Biochemist: The target is an ssDNA-binding transcriptional regulator from Neocallimastigaceae.

Target sequence: MENKGKVGKVESNEDGSYTIQLDNKRRVQVSNFKNMTFVDIREFYKNSNNEYRPSKKGISLTMDAWKQLKESIVEIDHCIEELKTKN

Starting nanobody, numbered sequentially along the chain: QVQLVESGGGLVQAGDSLRLSCAASGRDDNYLLTGWFRQALGKEREFVAVIAREGDSTYYTDSVKGRFTISRDNAKNTVYLQMNSLKPEDTAVYYCARTSIVVGNYFRDPEFYDYWGQGTQVTVSS

The predicted pose of the binder on its target:
Amino acid sequence: MENKGKVGKVESNEDGSYTIQLDNKRRVQVSNFKNMTFVDIREFYKNSNNEYRPSKKGISLTMDAWKQLKESIVEIDHCIEELKTKN
Amino acid sequence: QVQLVESGGGLVQAGDSLRLSCAASGRDDNYLLTGWFRQALGKEREFVAVIAREGDSTYYTDSVKGRFTISRDNAKNTVYLQMNSLKPEDTAVYYCARTSIVVGNYFRDPEFYDYWGQGTQVTVSS
């Protein structure tokens, strides 16, 4: 898995899951547990063996939670713009 | 805070069955998975089985497939591990644990479980 220079690109993993790197530390992982799909957003760290592993800093979203987040993106962008105009 | 308590361990002979229980009490910890792990004397804690909080999804380590069944009773807030055809190599302290982390196959790694019971001893004599 290539972590640098690949921000925003979907990478397919050998276990059938997908990774989208958000920045140097943070990844979105889309994976199944059997017939359930989860969207995971979290920090990854490099261990003493030079392997990237998930940290405990993040959240795993069920499909219902993901759908609600997706439906909220326009409102989140609006809140972001409101905060800019206050400063 | 959630507390997990295992019960149902004991001394049995090879070929016998046991059912372990993992009863949860306290506040809802917003978990996604409940897992069973075991630790034999002198070995690392190893994954046995896992069940999703919702739905019917389960996963088992290869050495217990076909012999062990994980299930849950939501009314009793309890997860069970039915262990059939027990072997001496199943001897271990069995732990249940909960996690809210679902990333790839890391549900098999005890590092990613937030809450643990204190364990119940299962001993299978030959």
């Amino acid at each position: 898995m290539e972590n640098k220079g690949k921000v925003g690109k979907v990478e397919s993993n050998e276990d059938g899951s997908y990774t989208i790197q958000l920045d140097n530390k943070r990844r979105v992982q889309v994976s199944n547990f059997k017939n359930m799909t989860f969207v995971d957003i979290r920090e990854f760290y490099k261990n003493s063996n030079n392997e990237y592993r998930p940290s405990k800093k993040g959240i795993s979203l069920t499909m219902d939670a993901w759908k609600q987040l997706k439906e909220s993106i326009v409102e989140i962008d609006h809140c972001i713009e409101e905060l800019k105009t206050k400063n | 805070q959630v507390q997990l308590v295992e019960s149902g361990g004991g001394l049995v002979q090879a070929g016998d069955s046991l059912r372990l229980s993992c009863a949860a009490s306290g506040r809802d910890d917003n978990y996604l998975l409940t897992g069973w792990f075991r630790q034999a004397l002198g070995k690392e804690r190893e994954f046995v089985a896992v069940i999703a909080r919702e739905g019917d999804s389960t996963y088992y380590t290869d050495s217990v497939k076909g012999r062990f069944t994980i299930s849950r009773d939501n009314a009793k807030n309890t997860v069970y591990l039915q262990m059939n055809s027990l072997k001496p190599e199943d001897t271990a302290v069995y732990y249940c644990a909960r996690t809210s982390i679902v990333v790839g196959n890391y549900f098999r790694d005890p590092e990613f479980y937030d809450y643990w019971g204190q364990g119940t001893q299962v001993t299978v004599s030959s």

Structural biologist: The structures and every effect on binding here are computed predictions, not measurements.

Biochemist: The first step is p.Val102Glu in CDR3. The binder's Val102 rests against the target's Phe38 and makes a backbone hydrogen bond to its Ser60. Is predicted binding impaired by this substitution?

Structural biologist: Yes, severely. The variant cannot be placed on the target with any confidence, so there are no new contacts to describe. A likely reason is that glutamate brings a charge against an aromatic surface, where it would shed water without gaining a partner. The starting design stays.

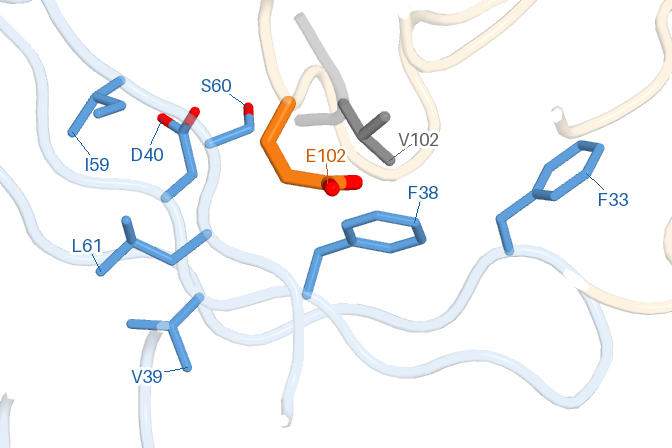
The p.Val102Glu variant laid onto the earlier design's pose near target Phe33, Phe38, Asp40 and Ser60, with the old side chain gray, the new one orange and target residues blue. Each close-up shows one of several predicted models, with close polar atoms joined by dashes; the discussion ignores those that don't recur across predictions.

Biochemist: The binder's Phe107, also in CDR3, lies against target Phe33. I'd welcome your opinion on whether p.Phe107Trp pushes affinity up or down.

Structural biologist: Up, by the prediction. Trp107 still meets Phe33, while elsewhere binder Val103 loses touch with target Arg42. The larger indole probably covers the target's ring more fully, preserving the aromatic pairing and burying more surface. This becomes the best design so far.

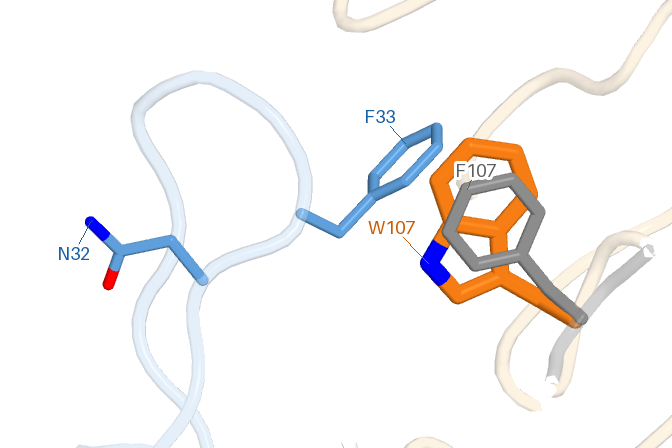
The p.Phe107Trp substitution beside target Asn32 and Phe33.

Biochemist: Gly104 in the binder's CDR3 makes a backbone hydrogen bond to target Ser31. Does p.Gly104Arg impair binding to the target?

Structural biologist: No, it is predicted to improve binding. Arg104 keeps that backbone bond, and its side chain lies along the target's Asn13, forms a salt bridge with Asp15 and hydrogen-bonds to Ser17. Glycine has no side chain to offer this polar patch, whereas arginine seems to have both the reach and the complementary charge. It is carried forward with Trp107.

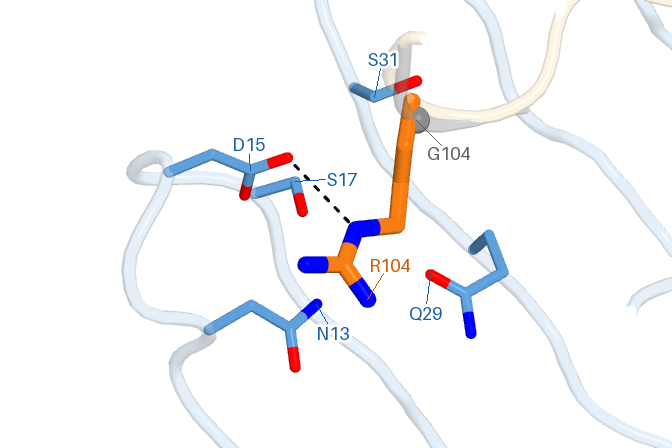
The p.Gly104Arg substitution with target Asn13, Asp15, Ser17 and Ser31.

Biochemist: Ile101, in the same binder loop, sits against the target's Arg42 and Lys56. Is binding impaired by p.Ile101Tyr?

Structural biologist: Yes, modelled binding is weaker than for the best design so far. Tyr101 touches the same target residues, but binder Glu111 loses its backbone hydrogen bond to target Lys56. Isoleucine may fit neatly along the hydrocarbon stems of those basic side chains, where a bulky ring could disturb the neighbouring part of the loop. Ile101 stays.

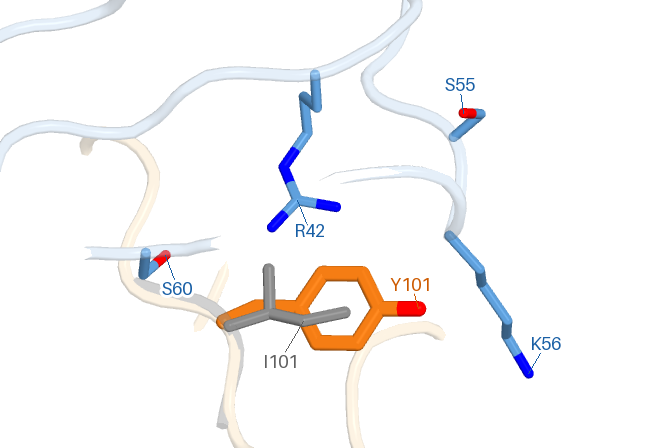
The p.Ile101Tyr substitution near target Arg42, Ser55, Lys56 and Ser60.

Biochemist: In the best design so far, CDR3's Val103 contacts the target's Gln29, Asp40 and, once again, Arg42. Would you expect p.Val103Leu to push affinity up or down?

Structural biologist: Neither direction, it seems from the prediction. Leu103 keeps Gln29 and Asp40 and trades Arg42 for target Pro54. Elsewhere, binder Tyr59 gains a hydrogen bond to the backbone of target Lys34, and binder Val102 reaches target Phe33. The site apparently has room for a longer aliphatic side chain, but the rearranged contacts bring no clear benefit, so Val103 is retained.

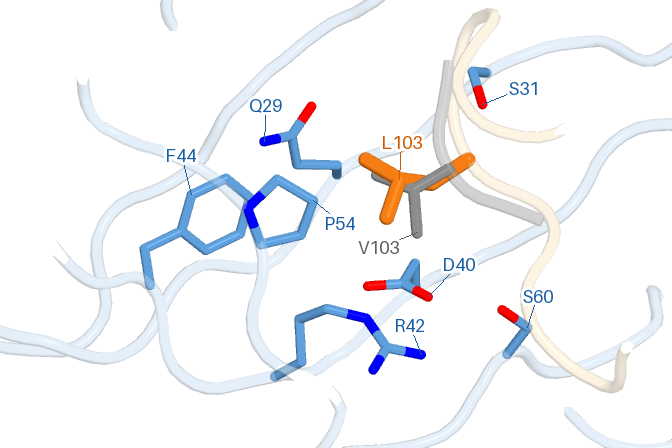
The p.Val103Leu substitution among target Gln29, Asp40, Arg42 and Pro54.

Biochemist: This step returns to binder Val102, with its side chain on target Phe38 and its backbone bonded to target Ser60. Does p.Val102Ile impair binding?

Structural biologist: No; predicted binding is left about where it was. Ile102 keeps both the Phe38 contact and the backbone hydrogen bond. Like valine, isoleucine is nonpolar and branched at the beta carbon, so it plausibly supports the same backbone shape. The extra carbon earns nothing evident, and valine remains.

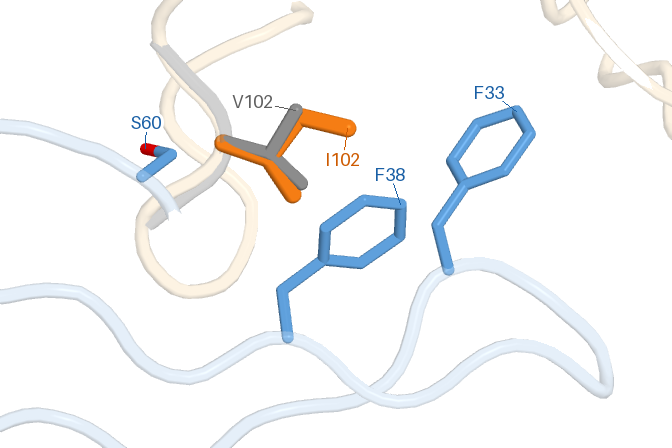
The p.Val102Ile substitution with target Phe33, Phe38 and Ser60.

Biochemist: Over in CDR1, the binder's Leu32 touches target Phe38 and Ser60. Is binding impaired by p.Leu32Trp?

Structural biologist: Yes, it is computed to be weaker. Trp32 contacts the target's Phe38 and Thr62 and hydrogen-bonds to the backbone of Ser60. Binder Tyr59 also gains a bond to the backbone of target Lys34, and binder Val102 meets target Phe33. However, binder Ile101 exchanges target Lys56 for Pro54, and the backbone hydrogen bonds from binder Val102 to target Ser60 and from binder Glu111 to target Lys56 disappear. My inference is that the large ring makes its own contacts at the expense of how CDR3 is seated. Leu32 is kept.

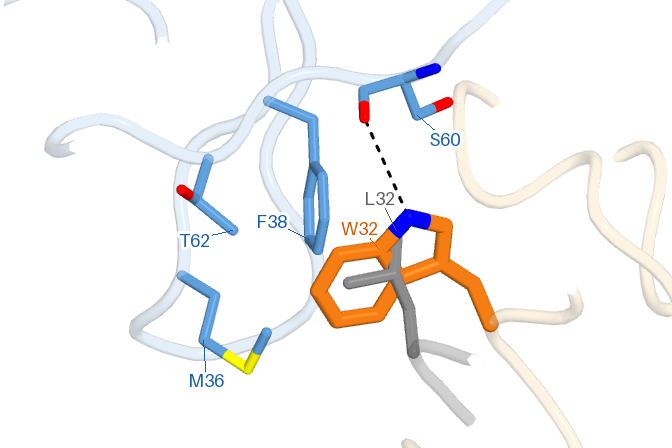
The p.Leu32Trp substitution near target Met36, Phe38, Ser60 and Thr62.

Biochemist: The binder's Phe112, late in CDR3, leans on target Pro54. What is your view of p.Phe112Leu: affinity up or down?

Structural biologist: Up, according to the prediction. Leu112 only grazes the target's Pro54, Ser55 and Lys56. Binder Tyr59 gains the hydrogen bond to the backbone of target Lys34, while binder Glu111 loses its salt bridge with target Arg53. Those contacts don't readily explain the gain, though a smaller side chain might let the loop settle more comfortably. Leu112 joins Arg104 and Trp107 in the best design so far.

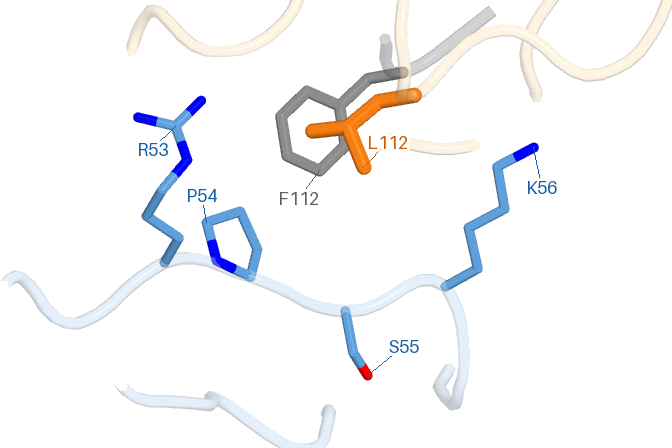
The p.Phe112Leu substitution alongside target Arg53, Pro54, Ser55 and Lys56.

Biochemist: Tyr106 in the binder's CDR3 also rests on target Pro54. Does p.Tyr106Phe impair binding to the target?

Structural biologist: No; modelled binding is essentially unchanged. Phe106 stays on Pro54 and also touches target Arg53. That suggests the ring does the work here, as aromatic rings often do against proline, and the hydroxyl matters little. With no clear gain, Tyr106 stays.

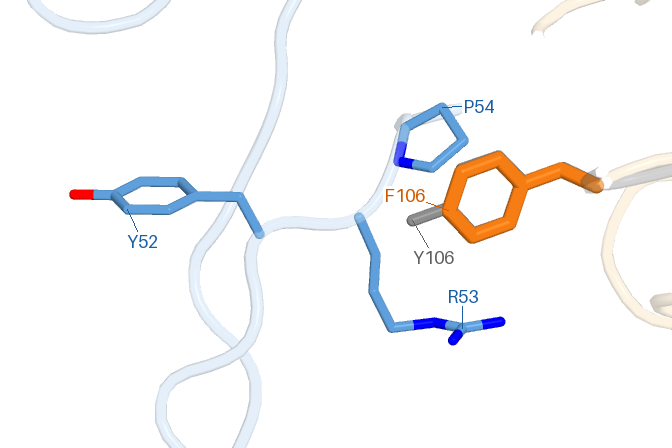
The p.Tyr106Phe substitution beside target Tyr52, Arg53 and Pro54.

Biochemist: Binder Val102 now contacts both Phe33 and Phe38 of the target, and still has its backbone hydrogen bond to Ser60. Is binding impaired by p.Val102Pro?

Structural biologist: Yes, the expected affinity falls. Pro102 touches Phe38 and Ser60, but the hydrogen bond and the Phe33 contact are gone. Its neighbours adjust too: binder Ile101 leaves target Lys56, binder Val103 swaps target Gln29 for Ser31, and binder Arg104 presses against target Asp15 and bonds to Gln29. Proline is nonpolar, but it lacks an amide hydrogen and restricts the backbone, which probably spoils the pairing with this target strand. The substitution is dropped.

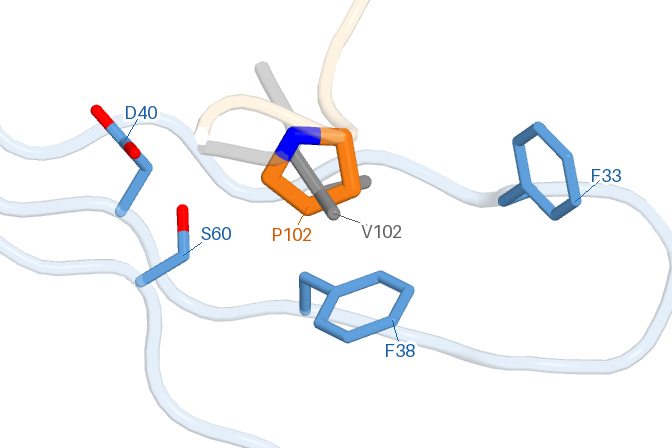
The p.Val102Pro substitution with target Phe33, Phe38, Asp40 and Ser60.

Biochemist: The binder's Leu112 only brushes target Pro54, Ser55 and Lys56. I'd welcome your opinion on which way p.Leu112Lys moves affinity.

Structural biologist: Down, in the prediction, even though Lys112 makes fuller contact with Pro54. A positive charge may be unwelcome near the target's Arg53 and Lys56. Both phenylalanine and lysine touch Pro54 more than leucine does and both fare worse, so that contact alone seems a poor guide at this position. Leu112 is retained.

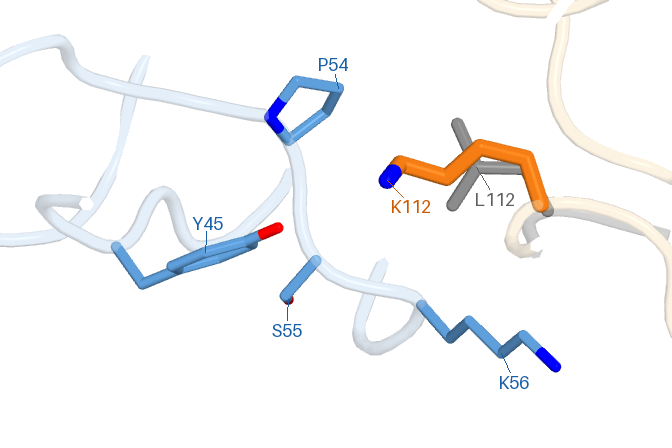
The p.Leu112Lys substitution near target Tyr45, Pro54, Ser55 and Lys56.

Biochemist: Asp114, near the end of the binder's CDR3, forms a salt bridge with target Lys56. Does p.Asp114Ser impair binding?

Structural biologist: No; binding is predicted to hold at about the same level. Ser114 loses the salt bridge and is only just within reach of Lys56. Perhaps the ion pair is worth little because water competes well for both charges. Serine offers no advantage either, so Asp114 remains.

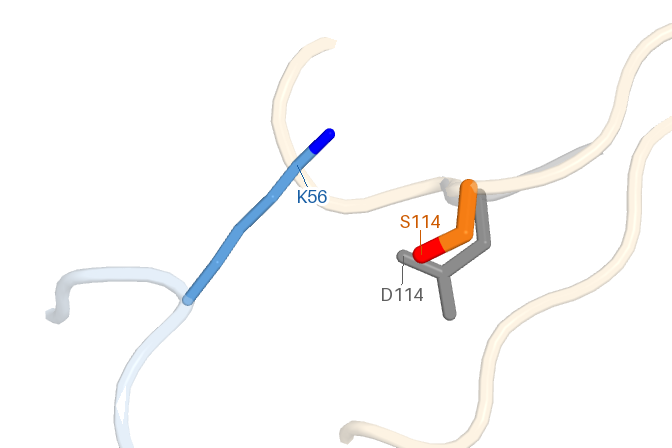
The p.Asp114Ser substitution with target Lys56.

Biochemist: By this step, Glu111 in the binder's CDR3 has only a glancing contact with target Lys56. Is binding impaired by p.Glu111Asp?

Structural biologist: No, it's preserved in the prediction. Asp111 has the same marginal contact with Lys56. Shortening a side chain while keeping its charge presumably changes little when it is so loosely engaged. The best design so far keeps Glu111.

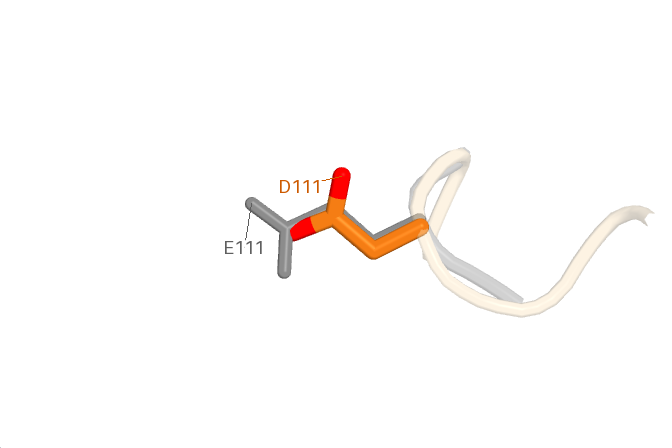
The p.Glu111Asp substitution, with no target residue close enough to be drawn.

Biochemist: Back in CDR1, binder Leu32 now lies against target Phe38. Do you think p.Leu32Ser pushes affinity up or down?

Structural biologist: Down, as modelled. Ser32 hardly reaches Phe38, so the small polar side chain probably gives up useful hydrophobic cover on that ring. Taken with the tryptophan result, this suggests the position suits a nonpolar residue of moderate size. Leucine stays.

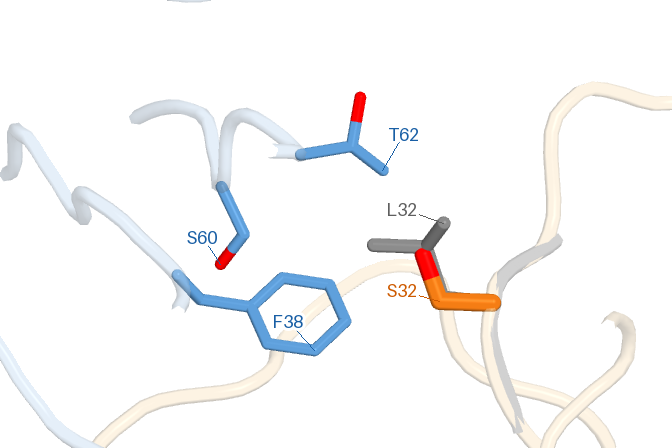
The p.Leu32Ser substitution near target Phe38, Ser60 and Thr62.

Biochemist: Ser100 in the binder's CDR3 makes only the faintest contact with target Ser60. Does p.Ser100Asn impair binding to the target?

Structural biologist: No; computed binding is much the same. Asn100 likewise stays at the fringe of Ser60. The side chain appears to take little part in the interface, so one small polar residue serves about as well as the other. Ser100 is kept.

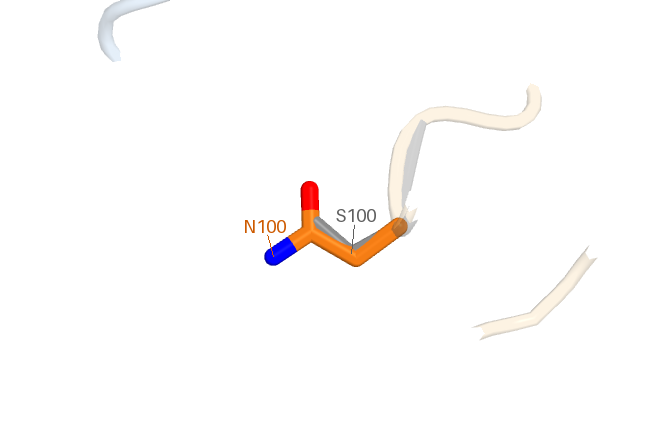
The p.Ser100Asn substitution, with no target residue near enough to appear.

Biochemist: The binder's Arg104 lies along target Asn13, pairs with Asp15, hydrogen-bonds to Ser17 and has a backbone bond to Ser31. Is binding impaired by p.Arg104Phe?

Structural biologist: Yes, predicted binding is impaired. Phe104 sits against Asp15, and the salt bridge, the hydrogen bonds and the Asn13 contact are all lost. A nonpolar ring is a poor partner for a carboxylate, so arginine's advantage over glycine likely comes from charge and hydrogen bonding more than from bulk. Arg104 stays.

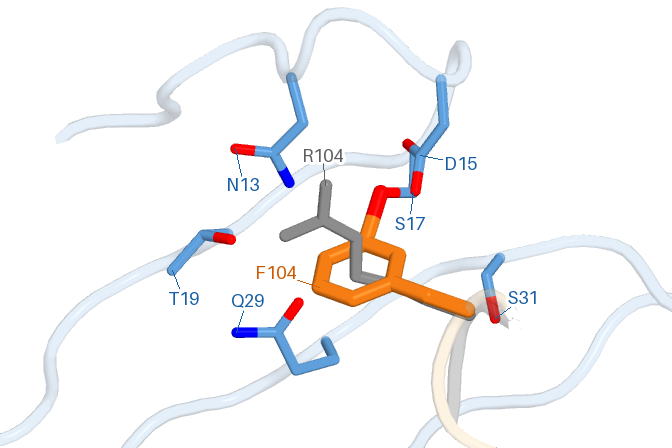
The p.Arg104Phe substitution among target Asn13, Asp15, Ser17 and Ser31.

Biochemist: Which design comes out best overall?

Structural biologist: The one carrying p.Gly104Arg/p.Phe107Trp/p.Phe112Leu. It is predicted to bind far better than the starting nanobody, and its interface is modelled with confidence.

Final sequence: QVQLVESGGGLVQAGDSLRLSCAASGRDDNYLLTGWFRQALGKEREFVAVIAREGDSTYYTDSVKGRFTISRDNAKNTVYLQMNSLKPEDTAVYYCARTSIVVRNYWRDPELYDYWGQGTQVTVSS

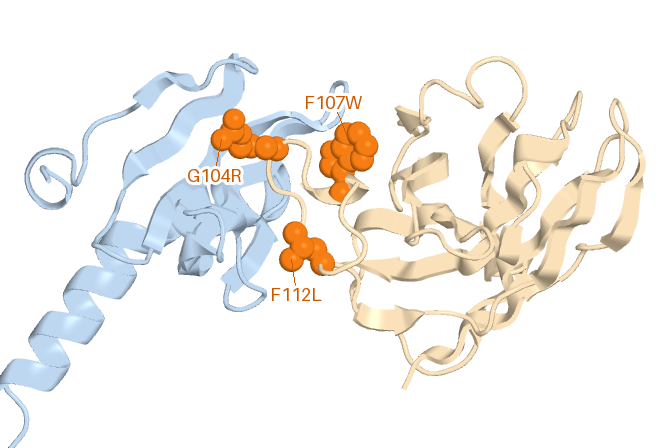
The whole final complex, with the target pale blue, the binder pale orange and the side chains of binder Arg104, Trp107 and Leu112 as orange spheres.

Biochemist: So what does this target want from a binder?

Structural biologist: The predictions favor nonpolar cover for the target's Phe33 and Phe38. Phe33 is surrounded by the binder's Leu33, Val50, Ala52, Ser57, Tyr59, Val102 and Trp107, with tryptophan preferred to phenylalanine at 107. Phe38 is met by binder Leu32 and Val102. Position 32 does best with a medium aliphatic side chain, and 102 with valine or isoleucine, which preserve the backbone hydrogen bond to target Ser60.

Around that core, they favor arginine at binder position 104 to engage the target's Asn13, Asp15 and Ser17. The binder also does well with isoleucine at 101, valine or leucine at 103, tyrosine or phenylalanine at 106 against target Pro54, and leucine at 112, though the reason for that last preference is unclear. Binder positions 100, 111 and 114 tolerate the substitutions tried without gaining from them.

Above all, the predictions argue against glutamate at binder position 102. They also disfavor proline there, large rings at 32 and 101, serine at 32, phenylalanine at 104 facing the target's polar patch, and lysine at 112 beside the target's basic residues.